# A helical minibinder against integration host factor subunit beta

Target, integration host factor subunit beta from Bacteria division WOR-3: MTITKADLVEKVTRLVAPNITKRDVARIVQMLIDEVCQTLRDGNRIEIRGFGVMNTKLRKPKVARNPKTKEPVNIPPRRVPVFKASRLLKKSLMKKGI

Starting binder, 63 residues: SNKEIMMKVLTIFVLKAIGLALLKKRSRKGLSKKKRKKIQKLADQAFEIADKEFKEFEEESNG

Predicted structure:
């Protein structure tokens, strides 16, 4: 049920061997993961055709109430990751479900 | 299956990343003319495979 990094490396290696080695594919996969994470940490948007858009949203600070003490609690602003699937991906998933 | 769909999408993504990484390697200094051409050819092959996989994904999703 879960696709791992190793599964992806194996699949891609089969498509690019022998000219590009499994070691090189594994390194590129890790660099790609790192770059995605850093891009999101920098507040930048990532668009991947056929997959979707990755972005972050800044959740507004708010004052909530401690349910036990009833005293106000400041919830600071926070950045959360968001993903919007491409139309193509949505169609492929709906077709399998229908 | 949904696993197969996600594997295809991720595979295309990685193939494009390989092509881009090879183009970055090609632009490094100290490389011979022969080596630059070889790296360029490998990058072109990665992009070509990615385009084939994307066309298949597009056809399967639209058909």
């Amino acid at each position: 049920m879960t696709i791992t990094k190793a599964d992806l490396v194996e699949k891609v290696t089969r498509l690019v061997a022998p000219n590009i080695t499994k070691r090189d594919v594994a390194r590129i996969v890790q660099m790609l993961i790192d770059e995605v994470c850093q891009t999101l940490r920098d507040g930048n948007r990532i668009e991947i055709r056929g997959f979707g858009v990755m972005n972050t949203k800044l959740r507004k600070p708010k004052v909530a109430r401690n349910p036990k003490t009833k005293e106000p609690v400041n919830i600071p602003p926070r950045r959360v990751p968001v993903f919007k699937a491409s139309r193509l991906l949505k169609k492929s998933l709906m077709k399998k479900g229908i | 299956s949904n696993k197969e769909i996600m594997m295809k999408v991720l595979t295309i993504f990685v193939l494009k990343a390989i092509g881009l990484a090879l183009l970055k390697k090609r632009s490094r200094k100290g490389l011979s003319k022969k080596k630059r051409k070889k790296i360029q050819k490998l990058a072109d092959q990665a992009f070509e495979i990615a385009d084939k996989e994307f066309k298949e994904f597009e056809e399967e999703s639209n058909g």

The site on the target combined helical residues such as Leu8, Val12, Leu15 and Ile28, a strand-and-loop segment from Ile48 to Phe51, and a helix running through Leu88 to Lys96. The binder laid two helices against it.

None of these binders was made or assayed, so all structures and binding effects are predictions. Each variant was compared with the reference, meaning the best design up to that point, initially the starting binder.

## Along the two binder helices

I5L/A21L, both in helix 1, made the modelled interface deteriorate sharply. Binder Ile5 had rested against target Ser92, Leu93 and Lys96; leucine kept the first two and exchanged Lys96 for Leu89. Binder position 21 met target Ile28 as either alanine or leucine. These modest contact changes did not explain so large a loss, and neither edit could be blamed individually.

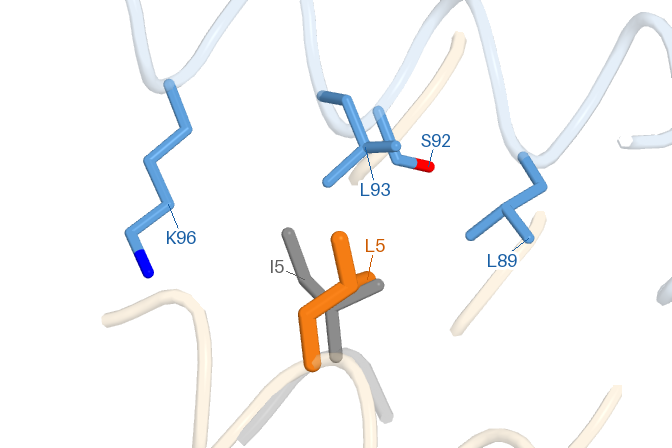
I5L beside target Leu89, Ser92, Leu93 and Lys96, with the old side chain gray, the new one orange and target residues blue. Only one of the repeated predictions is pictured each time, with dashes for its possible hydrogen bonds; the text follows the consensus of the predictions, so the two can differ.

E53V, in helix 2, was predicted to be damaging. Binder Glu53 had lain against target Leu15, which the shorter valine only grazed. Glutamate can pack through its methylene groups despite its charge, so reach may have mattered more here than hydrophobicity.

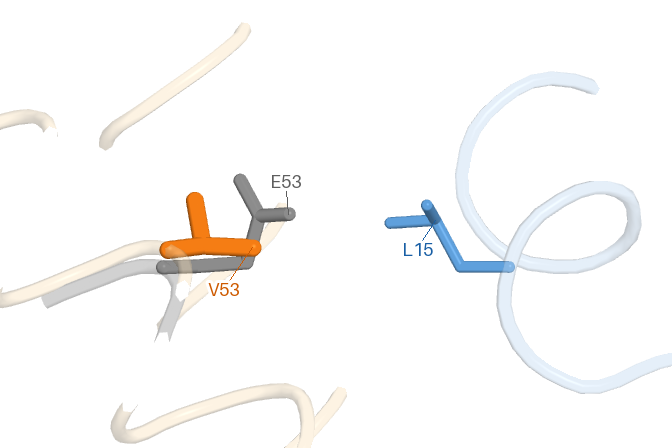
E53V next to target Leu15.

With F57Q, farther along helix 2, the modelled interface deteriorated. The ring of binder Phe57 had spanned target Gly50, Leu88 and Ser92, whereas glutamine held only Leu88. Nearby, binder Ser61 traded target Leu88 for Lys91. A flexible amide was probably a poor substitute for a broad ring bridging the target's loop and helix.

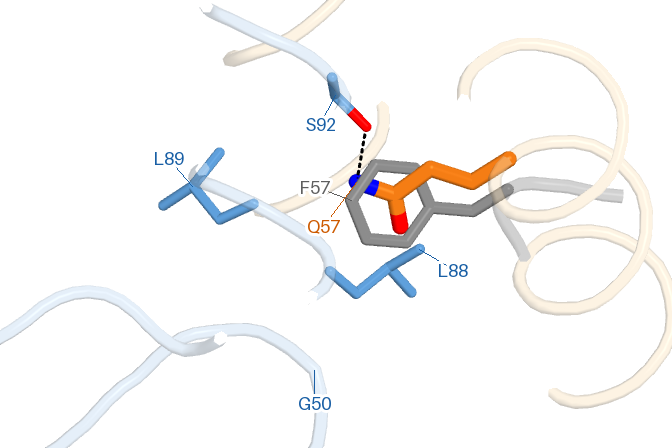
F57Q among target Gly50, Leu88, Leu89 and Ser92.

F54L, one turn earlier, came out as damaging in the prediction. Binder Phe54 had leaned on target Arg49 and Leu88. Leucine kept only a faint contact with Leu88, and binder Ser61 lost its packing there too. The side chain stayed hydrophobic, which suggested that the ring's size or flat shape had been useful.

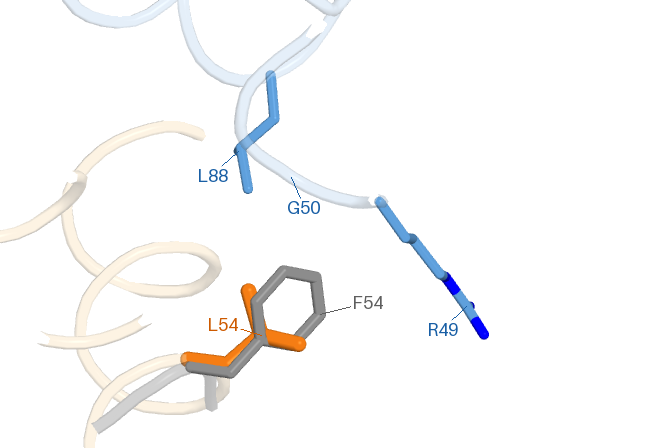
F54L with target Arg49, Gly50 and Leu88.

I5E/I49T put one edit in each helix, and the modelled interface deteriorated. Binder Glu5 retained target Ser92 but gave up Leu93 and Lys96. Binder Ile49 had covered target Leu15 and Val16, while threonine scarcely reached Leu15. Both edits put polar groups against hydrophobic surface, a plausible shared cost that a new contact between binder Leu10 and target Phe51 did not offset.

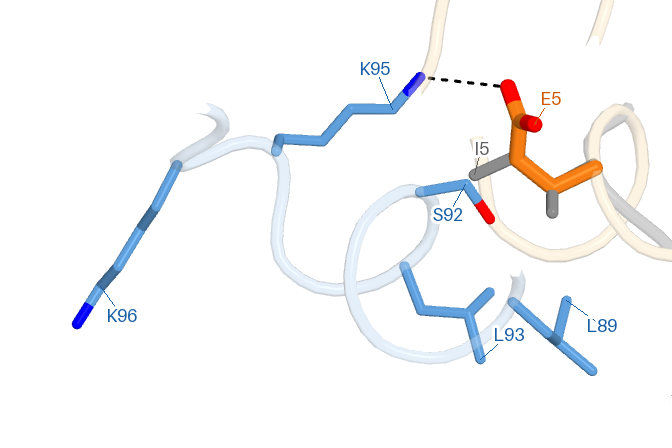
I5E near target Leu89, Ser92, Leu93, Lys95 and Lys96.

## Binder positions 57 and 15

F57S was predicted to be severely damaging. Where binder Phe57 had joined target Gly50, Leu88 and Ser92, serine offered only a small polar group. The binder could no longer be placed reliably, so there were no new contacts to interpret, though losing the ring's packing was a likely cause.

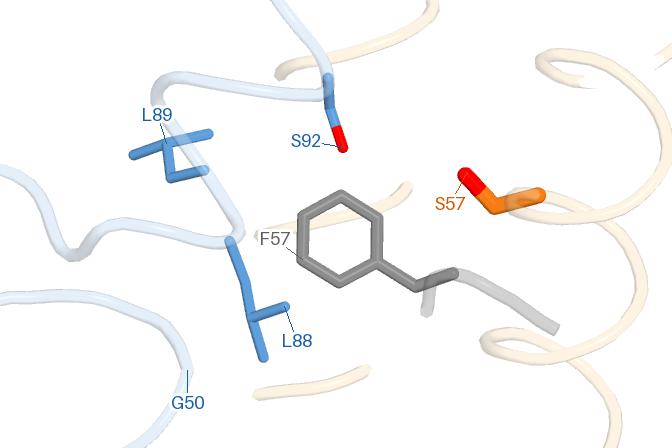
F57S shown with target Gly50, Leu88, Leu89 and Ser92.

Under L15V/F57I, the modelled interface deteriorated greatly. Binder Leu15, in helix 1, had only skimmed target Val12, Leu15 and Val16, while binder Phe57 had been well engaged. Both replacements were beta-branched, a shape helices tend to disfavor, but the pose was too uncertain to show what either did.

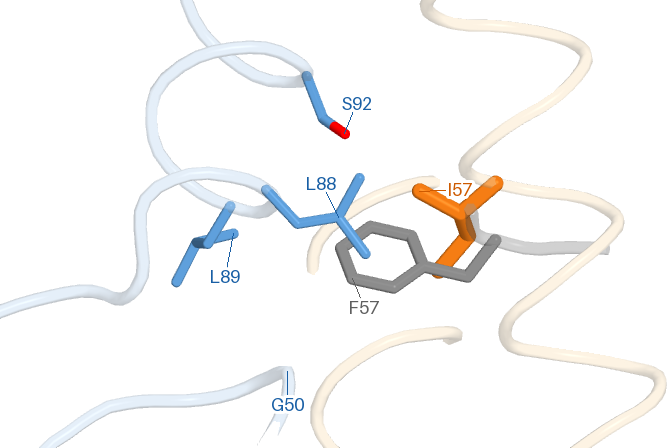
The F57I edit of L15V/F57I, with target Gly50, Leu88, Leu89 and Ser92.

F57I alone was also predicted to be highly damaging. Isoleucine kept target Leu88 but lost Gly50 and Ser92, and binder Ser61 came away from target Leu88 and Ser92. Hydrophobicity was evidently insufficient at position 57. Glutamine may have cost less than isoleucine or serine because it is longer and sits comfortably in a helix.

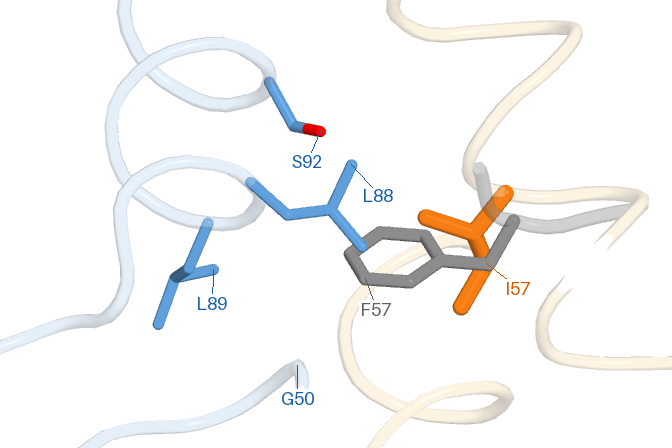
F57I as a single edit, facing target Gly50, Leu88, Leu89 and Ser92.

L15F brought a steep deterioration of the modelled interface. Binder Leu15 had made only glancing contact with target Val12, Leu15 and Val16, yet phenylalanine left the complex without a dependable pose. The ring might have crowded the target or disturbed the binder's own fold; the contacts could not settle this.

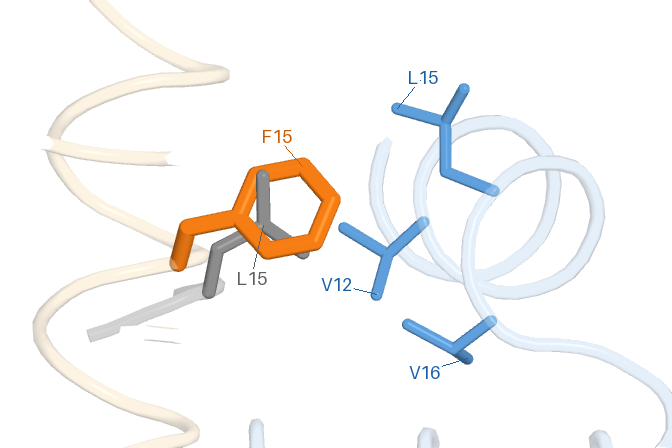
Binder edit L15F opposite target Val12, Leu15 and Val16.

## Around the target's loops and the edges of the site

With K16R/S61A, the modelled interface improved, and this variant became the reference. In helix 1, binder Lys16 had sat close to the like-charged target Arg49; arginine, though still positive, made only slight contact with it. In helix 2, binder Ala61 met target Leu88 and Ser92 just as serine had. Alanine favors helices and suits a leucine neighbor, and repulsion at position 16 may have eased, but the credit could not be divided.

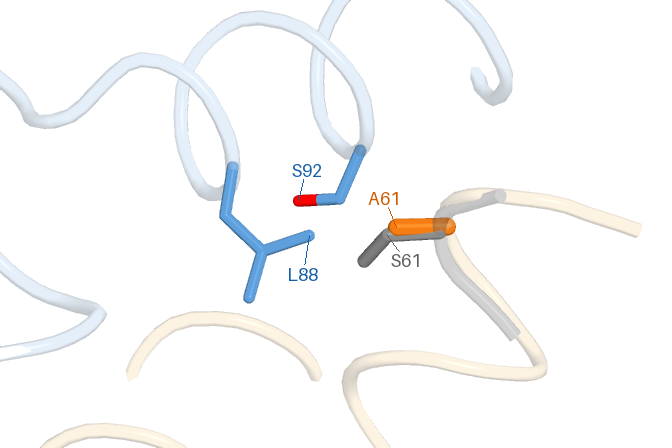
S61A against target Leu88 and Ser92.

I49W/E58I, both in helix 2, was predicted to be strongly damaging. Binder position 49 shifted from target Leu15 to Val16, and Ile58 hardly reached target Leu88, which Glu58 had contacted. Binder Leu15 also lost its packing against target Val12, and binder Gln45 its hydrogen bond to target Asn19. The bulky tryptophan may have displaced its surroundings, although its effect was not isolated.

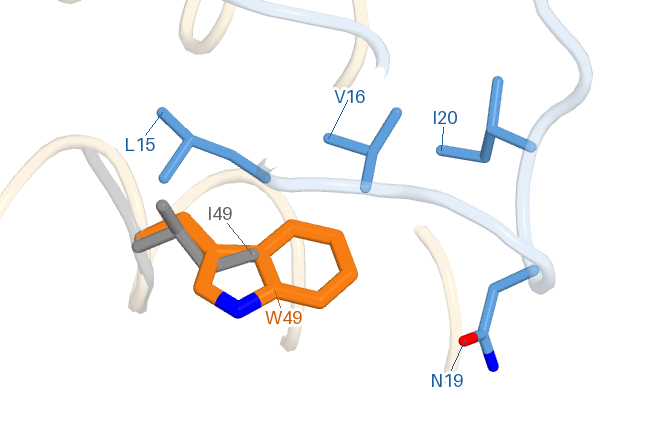
I49W alongside target Leu15, Val16, Asn19 and Ile20.

After S1L/L22I, the modelled interface deteriorated badly. At the binder's N-terminus, Ser1 had brushed target Lys96, and leucine brushed target Met1 instead. In helix 1, Ile22 settled against target Ile20, which Leu22 had only grazed. Binder Leu42 and Ile49 gained target Ile20 and Val16 respectively, while binder Met6 lost target Leu89. Added contacts thus did not guarantee a better design, and the cause of the loss remained unclear.

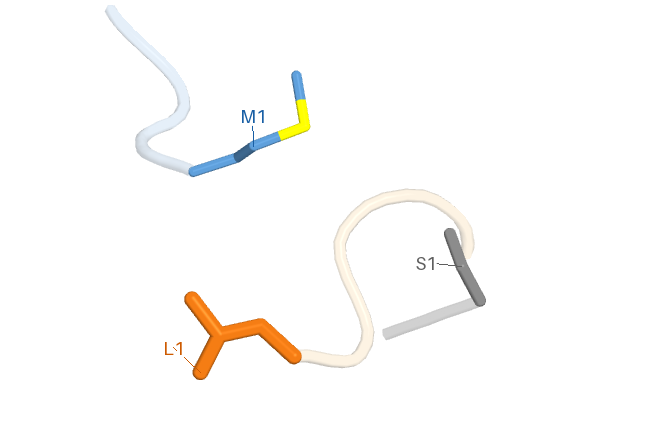
S1L near target Met1, with the old binder superimposed on the new pose.

F13T, in the middle of helix 1, was predicted to be advantageous and joined K16R/S61A in the reference. Binder Phe13 had contacted target Leu32 and Ile48. Threonine kept only Ile48, and binder Ala17 lost target Leu32 as well. Those losses did not explain the gain; possibly the ring had been too bulky for the helix to seat comfortably.

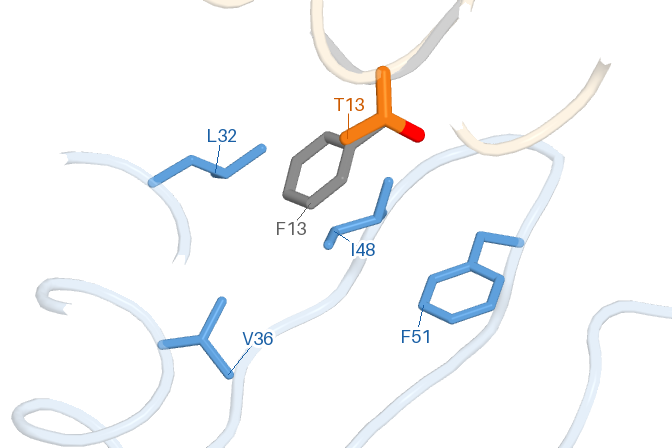
F13T amid target Leu32, Val36, Ile48 and Phe51.

## The binder's termini and the surface around target Phe51

G63Y left the modelled interface essentially unchanged and was not carried forward. The binder's terminal Gly63 had lightly touched target Lys95. Tyr63 formed a backbone hydrogen bond to that lysine, but the one from binder Glu60 disappeared, so one bond seemingly just replaced another.

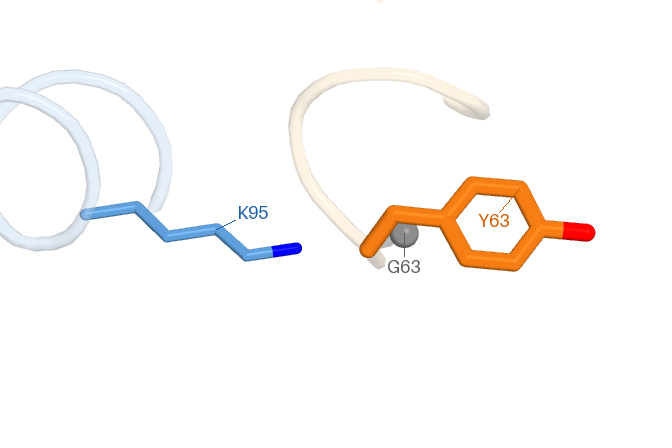
G63Y beside target Lys95.

N2M, at the start of helix 1, was predicted to be tolerated, with no gain to displace the reference. Both asparagine and methionine lay against target Leu93. The extra hydrophobic surface found no additional partner, consistent with a permissive edge position.

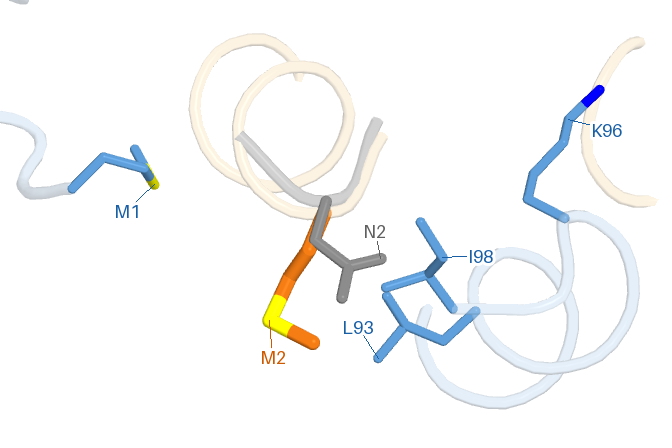
N2M with target Met1, Leu93, Lys96 and Ile98.

For V9Y/E53V, the predicted damage was large. Binder Val9, in helix 1, had contacted target Phe51. Tyrosine reached target Gly50, Phe51, Leu88 and Leu89 and hydrogen-bonded to the backbones of Gly50 and Leu89. Meanwhile, binder position 53 lost its already faint contact with target Leu15, binder Ala21 lost target Ile28, and binder Phe54 lost target Arg49. Tyrosine may have wedged the partners apart, but E53V had been damaging by itself in the starting binder, so V9Y could not take all the blame.

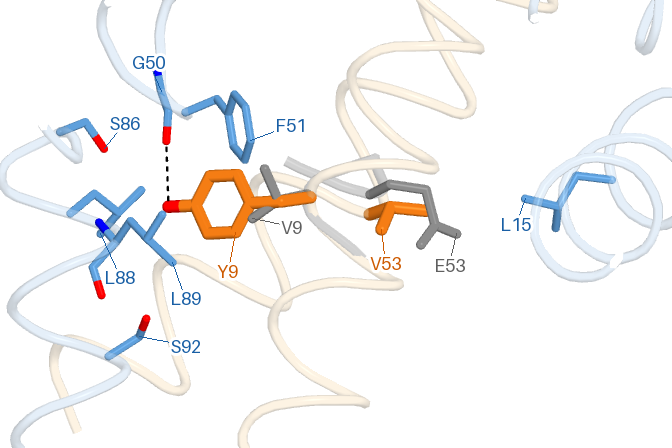
V9Y/E53V with target residues including Leu15, Gly50, Phe51, Leu88 and Leu89.

R16Q/A61G caused the modelled interface to deteriorate. In the current reference, binder Arg16 hydrogen-bonded to the backbone of target Arg49 despite their like charges; glutamine made no lasting contact. Binder Ala61 had packed against target Leu88 and Ser92, whereas glycine only skimmed these and Lys91. Binder Phe54 did gain target Gly50. The lost bond, the missing methyl group and glycine's flexibility could each have contributed.

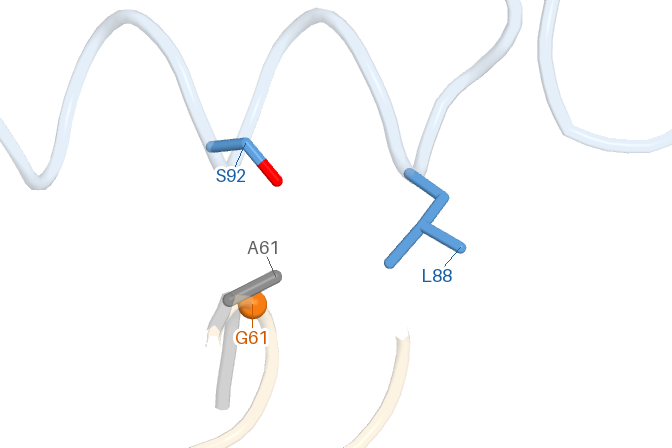
A61G facing target Leu88 and Ser92.

K3A, early in helix 1, was tolerated in the prediction, and the reference stayed as it was. Alanine preserved the contacts of binder Lys3 with target Met1 and Ile3, suggesting that the lysine's charged tip had contributed little.

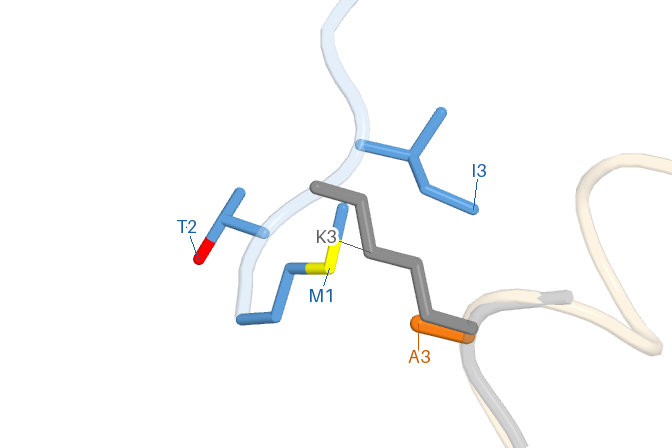
K3A next to target Met1, Thr2 and Ile3.

## The whole interface

The best design was the starting binder with F13T/K16R/S61A. Its modelled interface was much improved over the start and was predicted with confidence.

Final binder: SNKEIMMKVLTITVLRAIGLALLKKRSRKGLSKKKRKKIQKLADQAFEIADKEFKEFEEEANG

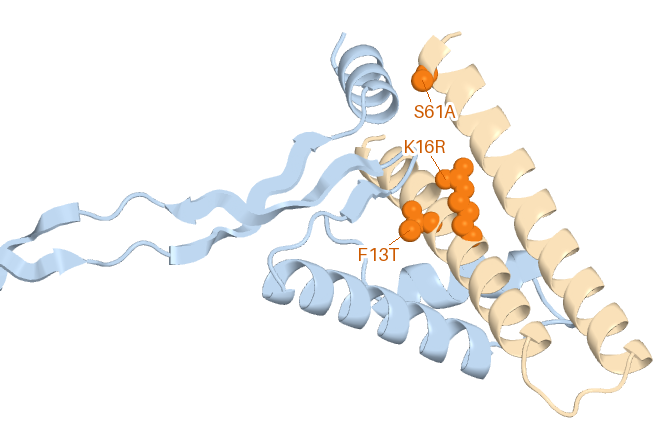
The final complex, with the target pale blue, the binder pale orange and the side chains changed by F13T/K16R/S61A as orange spheres.

The predictions favored a mostly aliphatic face on helix 1. Binder Met7, Leu10, Thr11 and Val14 covered the patch around target Leu8 and Val12, binder Met6 and Val9 met target Phe51, and binder Ile18 and Ala21 met target Ile28. Binder Ile5 lay against target Ser92, Leu93 and Lys96. Many of these positions were never edited, so their importance was inferred from the structure. On this helix, threonine was preferred to phenylalanine at position 13.

On helix 2, the clearest preference was for phenylalanine at binder positions 54 and 57, both against target Leu88, and every replacement tried there did worse. Glutamate fared better than valine at position 53. Binder Ile49 covered target Leu15, while binder Gln45, Glu60 and Asn62 supplied hydrogen bonds to target Asn19, Lys95 and Lys91 respectively. A small, helix-forming Ala61 and a long, hydrogen-bonding Arg16 on helix 1 were favored as a pair.

The predictions argued against removing either helix 2 ring or putting phenylalanine at binder position 15. Polar residues at positions 5 and 49, and large aromatics at 9 and 49, also looked risky, though only from paired edits, and even the mild-looking I5L/A21L and S1L/L22I were very costly. Binder positions 2, 3 and 63 accepted the edits tried, with no clear predicted benefit or penalty.